Antibody Fv designs against a Potorous tridactylus photolyase

The target is the photolyase/cryptochrome alpha/beta domain of deoxyribodipyrimidine photo-lyase, a light-driven DNA repair enzyme, from Potorous tridactylus. The site is a leucine-rich strand with the helices and loops around it, which carry both hydrophobic and acidic side chains.

Target sequence: QAFVYWMSRDQRVQDNWAFLYAQRLALKQKLPLHVCFCLAPCFLGATIRHYDFMLRGLEEVAEECEKLCIPFHLLLGLPKDVLPAFVQTHGIGGIVTDFSPLLHHTQWVKDVQDALPRQVPFVQVDAHNIVPC

Starting Fv: VH: EVQLVQSGAEVKKPGSSVKVSCKASGGTLRNYAISWVRQAPGQGLEWMGVIIPYFGRTNYAQKFQGRVTITADESTSTAYMELSSLRSEDTAVYYCARSPPYYVTGLPLAYWGQGTLVTVSS VL: NFMLTQPHSVSESPGKTVTISCTRSSGNISAVLIQWYQQRPGSAPTTVIYDASIRLSGVPDRFSGSIDSSSNSASLTISGLKTEDEADYYCQSSAGLLGNVVFGGGTKLTVL

Here is the predicted structure of the unmutated complex.
Amino acid sequence: QAFVYWMSRDQRVQDNWAFLYAQRLALKQKLPLHVCFCLAPCFLGATIRHYDFMLRGLEEVAEECEKLCIPFHLLLGLPKDVLPAFVQTHGIGGIVTDFSPLLHHTQWVKDVQDALPRQVPFVQVDAHNIVPC
Amino acid sequence: EVQLVQSGAEVKKPGSSVKVSCKASGGTLRNYAISWVRQAPGQGLEWMGVIIPYFGRTNYAQKFQGRVTITADESTSTAYMELSSLRSEDTAVYYCARSPPYYVTGLPLAYWGQGTLVTVSS
Amino acid sequence: NFMLTQPHSVSESPGKTVTISCTRSSGNISAVLIQWYQQRPGSAPTTVIYDASIRLSGVPDRFSGSIDSSSNSASLTISGLKTEDEADYYCQSSAGLLGNVVFGGGTKLTVL
């Protein structure tokens, strides 16, 4: 089975403590790591220009993931719909994501936890308070 | 179940343009990547470009940059590909294809239209 | 800026196993998304495998996909070969998030 880092808050590979935690966990268990970003087609005030800027940043993230031999997956939809489906199709044994106090993010995390099989661990990490080993 | 139904075959003269349509029957195109791929007689598959209608985002293969325009009409769930300045080498079957649900990275093509033959002859 | 190289043709007898290779000239194959398509003569392509190993719904489990990092290649394996599997097979990959799509040249599978 594999681990997923659900990238939501820190859209970068470098200086991303939650990503580093996920990478370390996958290495310790000798399991592959995948990175998933859920691009929600929602009404958060996003315009075509905002999506263009974000997509350019995500292309840089994908290039960094390629250098690390880590598959990067861009999923189109709400996390509660797309992540459980990805877990099932890709045989994912665990998800790591960072923490955000924003209401819509908290709701997304809750919705994903509610939709996941109970045997799939879901770990939320406060990336800004974790001290690297 | 989504079906992608393309417009009928066309015969065109060199220098003209062609516009092929691709309608999603029983579904939508809005939250998916729609690619156009062509195949010249006896040849392999050649990617032309993609549109993600929600973002209005297009990306074209370098070979077709400047000659191809891909658009979508969300209200009719129809995508379009227009190729201009046609030459005899553009004689091919043109396919539209839609990504799997929710999955766009790498531009996988899950569901294909039936193809549209475009013949360019003088 | 990369190419996908496939053998031009492969053949095998019914009931046997065939493997079709797809070698990527640059970039790490283990971090990219490889797709496989089947095209029977006179028909539109159909999708067999996406994301290296995921079968599209309705595809028999005798079709499987894999990655070999050491040779920078992907493989489509068809076991229990049937005459209906005779087709052209194309691999596909990309070198960008939403662009730079490349198809392999295709492999003609003959079932004798």
């Amino acid at each position: 089975q594999a681990f997923v880092y659900w990238m939501s808050r820190d859209q970068r590979v470098q200086d991303n403590w939650a990503f580093l935690y996920a990478q370390r966990l996958a290495l310790k268990q000798k399991l592959p790591l995948h990175v998933c970003f859920c691009l929600a087609p929602c009404f958060l005030g996003a315009t075509i220009r905002h999506y263009d800027f974000m997509l350019r940043g995500l292309e840089e993230v994908a290039e960094e993931c390629e250098k690390l031999c880590i598959p990067f997956h861009l999923l189109l939809g709400l996390p509660k719909d797309v992540l459980p489906a990805f877990v099932q199709t890709h045989g994912i044994g665990g998800i790591v994501t960072d923490f955000s106090p924003l209401l819509h993010h908290t709701q997304w995390v809750k919705d994903v936890q509610d939709a996941l099989p109970r045997q799939v661990p879901f770990v939320q990490v406060d990336a800004h308070n974790i001290v690297p080993c | 179940e989504v079906q992608l139904v393309q417009s009928g075959a066309e015969v065109k003269k060199p220098g003209s343009s062609v516009k092929v349509s691709c309608k999603a029957s029983g579904g939508t195109l809005r939250n998916y990547a729609i690619s156009w791929v062509r195949q010249a007689p006896g040849q392999g598959l050649e990617w032309m470009g993609v549109i993600i209608p929600y973002f209005g985002r297009t990306n074209y293969a370098q070979k077709f940059q400047g000659r191809v325009t891909i658009t979508a009409d969300e209200s009719t769930s129809t995508a379009y590909m227009e190729l201009s300045s046609l030459r005899s080498e553009d004689t091919a079957v043109y396919y539209c294809a839609r990504s799997p649900p929710y999955y766009v990275t790498g531009l996988p093509l899950a569901y294909w239209g039936q193809g549209t033959l475009v013949t360019v002859s003088s | 800026n990369f190419m996908l190289t496939q053998p031009h043709s492969v053949s095998e007898s019914p009931g046997k196993t065939v493997t079709i290779s797809c070698t990527r000239s640059s970039g790490n194959i283990s971090a990219v998304l490889i797709q496989w398509y089947q095209q029977r003569p006179g028909s539109a392509p159909t999708t067999v495998i996406y994301d290296a190993s995921i079968r599209l719904s309705g595809v028999p489990d005798r079709f499987s996909g894999s990655i070999d990092s050491s040779s920078n290649s992907a493989s489509l394996t068809i076991s229990g070969l049937k005459t209906e599997d005779e087709a052209d097979y194309y691999c596909q990959s990309s070198a960008g998030l939403l662009g730079n799509v490349v198809f392999g040249g295709g492999t003609k599978l003959t079932v004798l």

Binder residues take the prefix H: (heavy chain) or L: (light chain), and those without a prefix, such as H73 and L74, belong to the target. Numbering is sequential along each chain. All structures and effects here are a model's predictions, plausible but untested by experiment.

1. The first design carries H:Y54F, and predicted binding is essentially unchanged. In CDR-H2, the tyrosine lies against P41 and Y51, while the phenylalanine also reaches L39, A40 and L76. The wider contact brings no clear benefit, so the starting design stays.

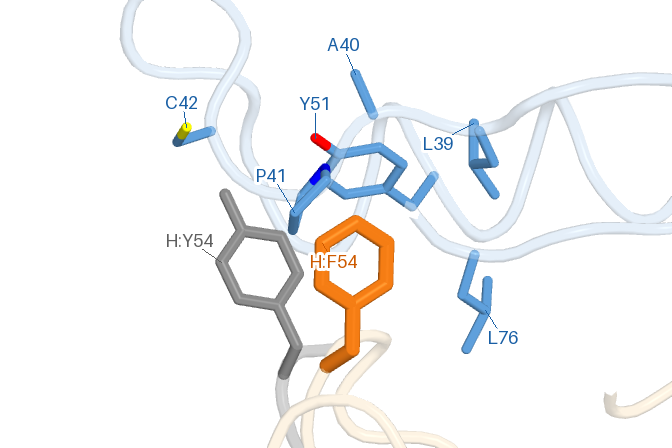
H:Y54F near L39, P41, Y51 and L76, with the old side chain in gray, the new one in orange and target residues in blue. Only one of the repeated predictions is pictured each time, with dashes for its possible hydrogen bonds; some don't hold up in repeat predictions, and the text doesn't count them.

2. Combining H:Y54F with H:L109A and L:S94A also leaves predicted affinity about where it was. The phenylalanine again spreads over L39, A40 and L76, but neighboring H:F55 leaves Y51 and L76. The other two positions, in CDR-H3 and CDR-L3, make no lasting target contact before or after. None of the swaps is kept.

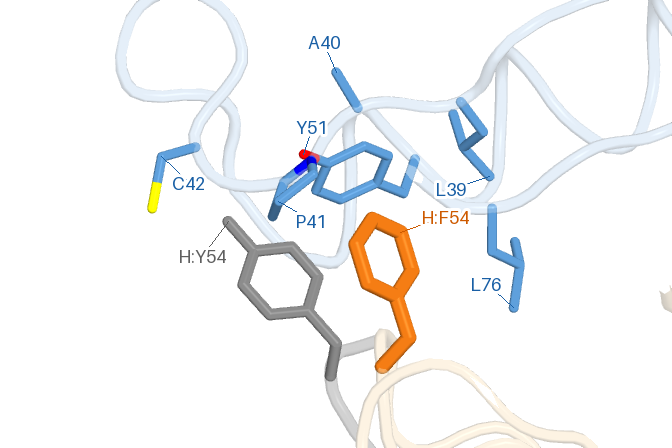
H:Y54F beside L39, A40, P41 and L76.

3. With H:Y102L, the Fv is expected to be a weaker binder. Both residues make a backbone hydrogen bond from CDR-H3 to L76, but the tyrosine covers L75, V82 and A85, and the leucine only V82. The broad ring probably fills this hydrophobic patch better, and it is retained.

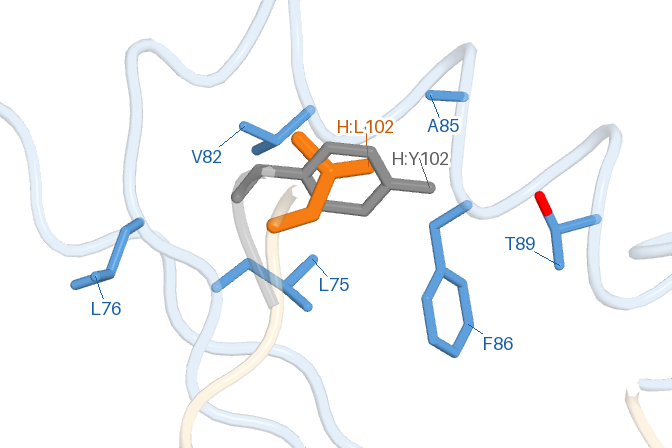
H:Y102L with L75, L76, V82 and A85.

4. The swap H:Y103L is predicted to boost binding. This CDR-H3 tyrosine hydrogen bonds to H73 and rests against H73, L75 and F86, whereas the leucine touches F86 and H90. Next door, H:Y102 gains a hydrogen bond to the A85 backbone. A smaller side chain may let the loop settle more comfortably. This becomes the best design so far.

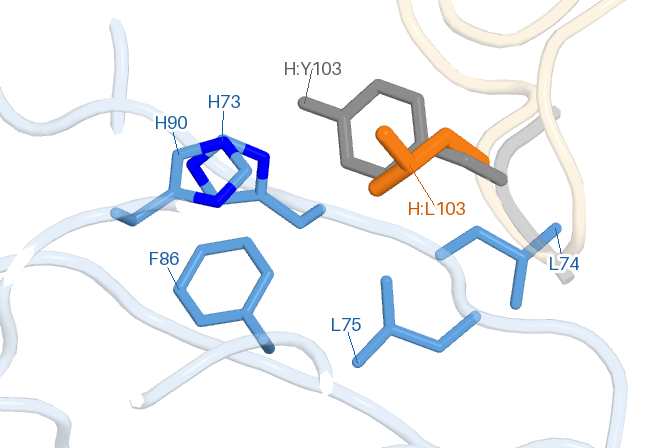
H:Y103L among H73, L75, F86 and H90.

5. Adding H:Y54F, L:S30G and L:A31G makes little difference to predicted binding. H:F54 gives up the tyrosine's hydrogen bond to the A40 backbone and picks up C42 and Y51. In CDR-L1, L:A31 sits against E66 and C69, while the two glycines only graze that area. The swaps are set aside.

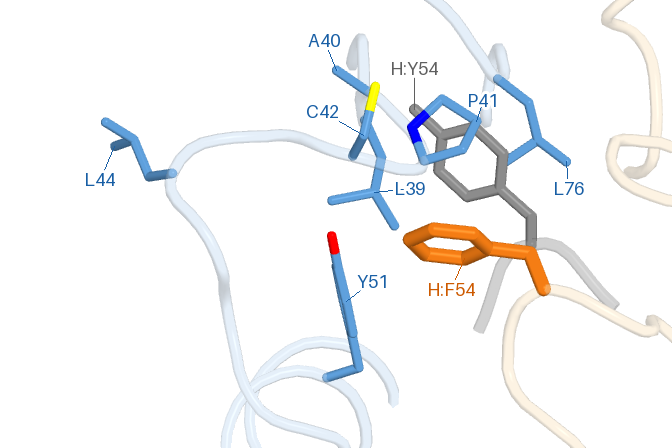
H:Y54F near A40, P41, C42 and Y51.

6. L:A31W is computed to be about neutral. The alanine's contacts with E66 and C69 give way to tryptophan contacts with target residues P32, L33 and P71, and the binder shifts its pose. The large ring seems to trade one patch for another, and alanine stays.

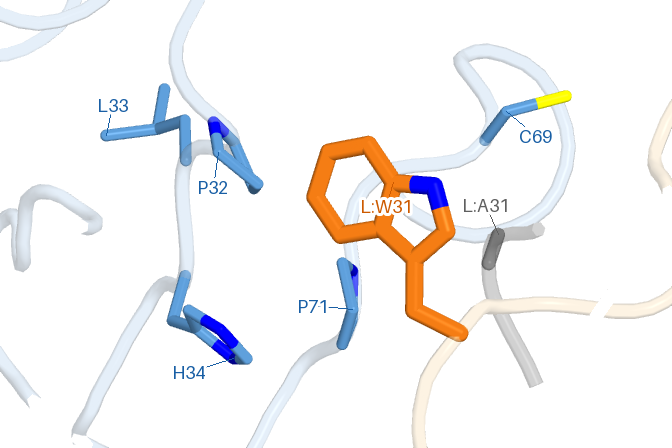
L:A31W with target residues P32, L33, C69 and P71, the old binder overlaid on the new pose.

7. Predicted affinity holds roughly steady with L:L97W. The CDR-L3 leucine nestles among L58, E59, F72 and L74. Tryptophan keeps E59 and L74 and reaches L55 instead of the other two. This spot apparently tolerates a larger hydrophobic residue without rewarding it, and the swap is dropped.

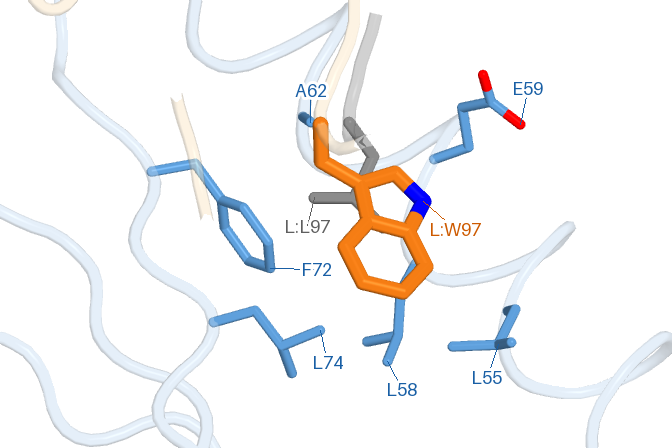
L:L97W amid L55, L58, E59, F72 and L74.

8. With H:L103E, predicted affinity rises. The leucine's contacts with F86 and H90 are replaced by packing against H73 and L75 and a hydrogen bond to H73. H:V104 also gains a backbone hydrogen bond with L74. Glutamate may offer the original tyrosine's polar link to H73 without its bulk. The design with H:E103 is now the best so far.

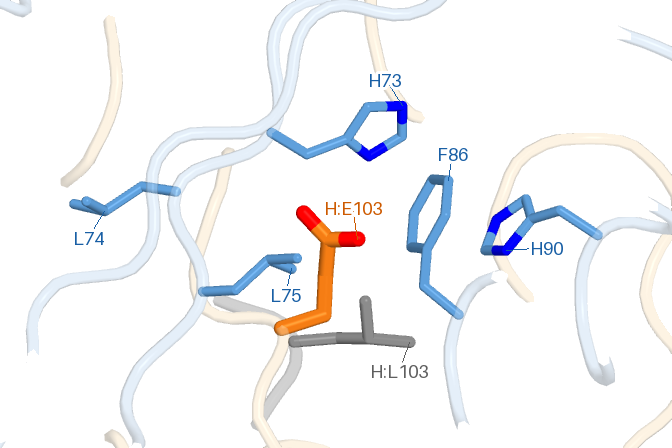
H:L103E next to H73, L75, F86 and H90.

9. Together, H:Y54L, H:Y102M and H:E103S are computed to be unfavorable. H:L54 keeps P41 but loses L76 and a hydrogen bond to the L39 backbone. H:M102 preserves the tyrosine's contacts except D81, and the short H:S103 no longer reaches H73. Any of these losses could be responsible, and none of the swaps is carried forward.

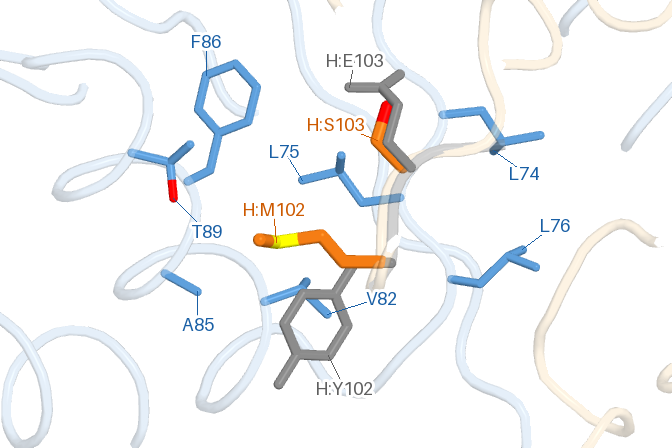
H:Y102M and H:E103S with L74, L75, L76, V82 and A85.

10. L:S30G on its own leaves predicted binding unchanged. The serine only brushes C69 and P71, and the glycine only P71, so this side chain probably contributes little. The best design so far keeps its serine.

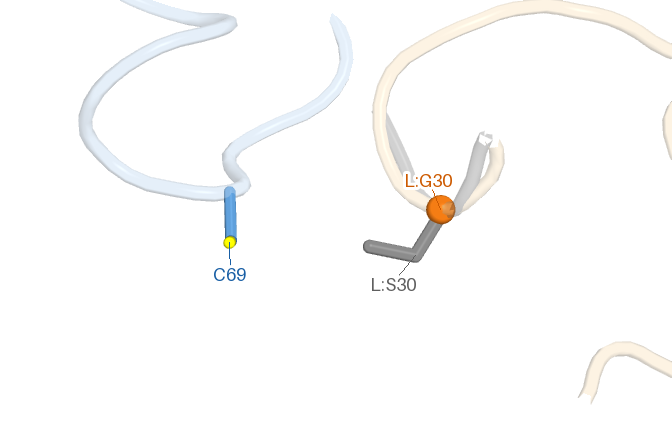
L:S30G beside C69.

11. H:Y54F, L:S30G and L:A31G return, now alongside H:E103, and predicted binding is slightly improved. H:F54 exchanges a hydrogen bond to the L39 backbone for packing on L39, A40 and Y51, keeping P41 and L76. The glycines make only light contact, but nearby L:R24 regains a salt bridge with E66 and L:N28 meets C69. The small gain cannot be assigned to one swap, and since the same set is neutral in design 5, it may depend on the surrounding sequence. All three enter the best design so far.

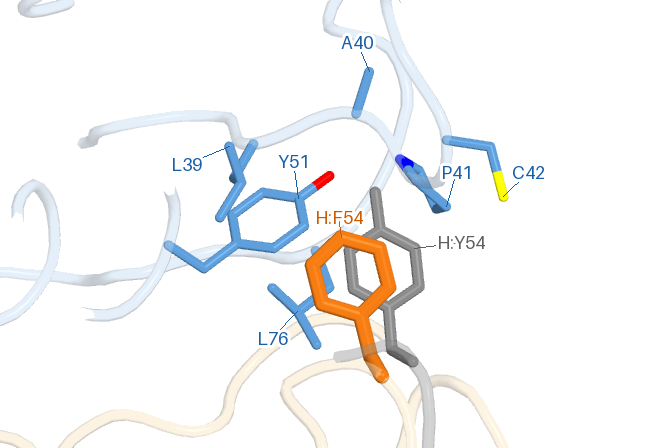
H:Y54F with L39, A40, P41, Y51 and L76.

12. H:F55K is predicted to diminish binding sharply. The CDR-H2 phenylalanine lies against L39, Y51, L55, L74 and L76, a hydrophobic surface likely to suit a charged side chain poorly. With lysine, the binder cannot be placed reliably, so its new contacts are unknown. Phenylalanine stays.

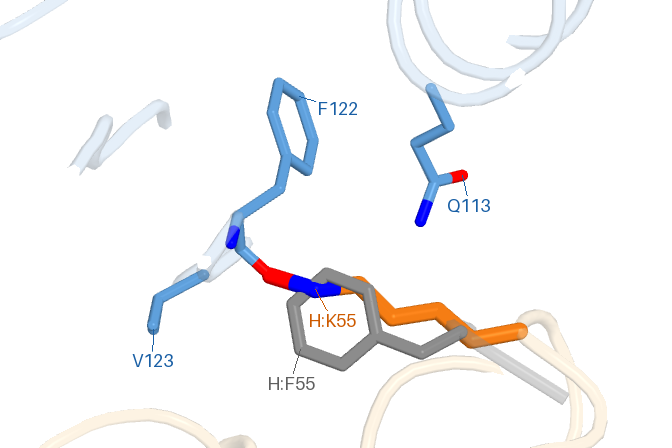
H:F55K with Q113, F122 and V123, the old binder overlaid on the new pose.

13. Predicted affinity falls with L:L97K. Lysine still touches E59 but loses the leucine's contacts with L58, F72 and L74, and it forms no salt bridge. Given that tryptophan is tolerated here, hydrophobic character seems to matter more than matching the nearby charge. The swap is not kept.

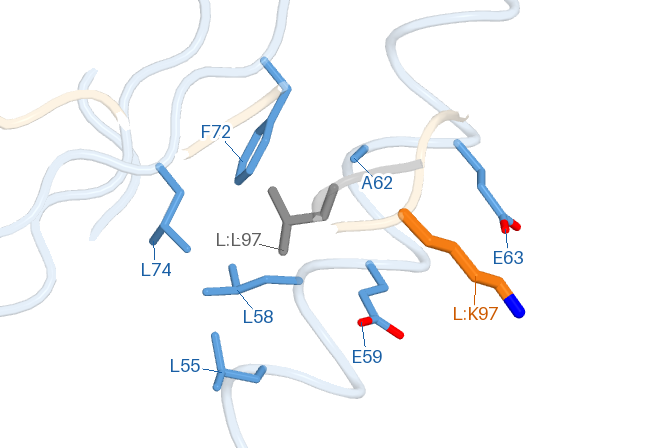
L:L97K near L58, E59, F72 and L74.

14. A design with L:G27K, L:N28F and L:D51Y is expected to be a weaker binder. L:K27 finds no steady partner, and L:F28 stays against E66 and C69 but lacks the asparagine's hydrogen bonds to E66. In CDR-L2, L:Y51 replaces a hydrogen bond to H90 with packing on H73 and H90, while H:E103 turns from H73 to H90. The disturbed hydrogen bonds may explain the drop, though no single swap can be blamed. All three are discarded.

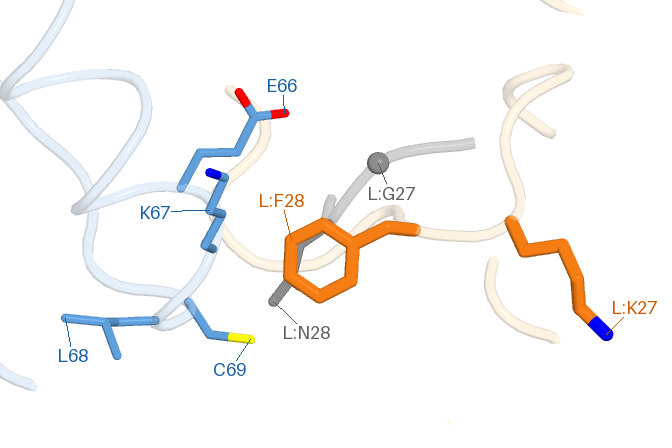
L:N28F and L:G27K with E66, K67, L68 and C69.

The best design overall is design 11, which differs from the start by H:Y54F, H:Y103E, L:S30G and L:A31G. It is expected to be a much stronger binder than the starting Fv, and its interface is modelled with confidence.

Final Fv: VH: EVQLVQSGAEVKKPGSSVKVSCKASGGTLRNYAISWVRQAPGQGLEWMGVIIPFFGRTNYAQKFQGRVTITADESTSTAYMELSSLRSEDTAVYYCARSPPYEVTGLPLAYWGQGTLVTVSS VL: NFMLTQPHSVSESPGKTVTISCTRSSGNIGGVLIQWYQQRPGSAPTTVIYDASIRLSGVPDRFSGSIDSSSNSASLTISGLKTEDEADYYCQSSAGLLGNVVFGGGTKLTVL

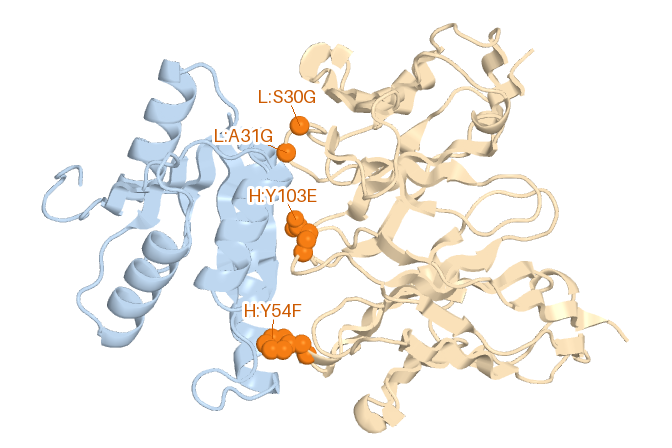
The whole final complex, with the target in pale blue, the binder in pale orange and the side chains that differ from the start as orange spheres.

The predictions favor a binder that pairs its CDR-H3 backbone with the target strand, H:Y102 with L76 and H:V104 with L74, and covers the surrounding hydrophobic surface. At H:102, tyrosine does better than leucine. The clearest gains come at H:103, where leucine improves on tyrosine and glutamate improves on leucine, suggesting a slim side chain that can still hydrogen bond to H73. The hydrophobic surface is best served by phenylalanine at H:55, phenylalanine or tyrosine at H:54, and leucine or tryptophan at L:97.

At the rim, the favored design has polar links from L:R24 and L:N28 to E66, from H:R57 to E59 and from L:D51 to H90, while L:30 and L:31 tolerate change. The predictions argue against lysine at H:55 or L:97, against shrinking H:54, H:102 and H:103 together, and, less certainly, against replacing the rim's hydrogen-bonding residues with bulky aromatics.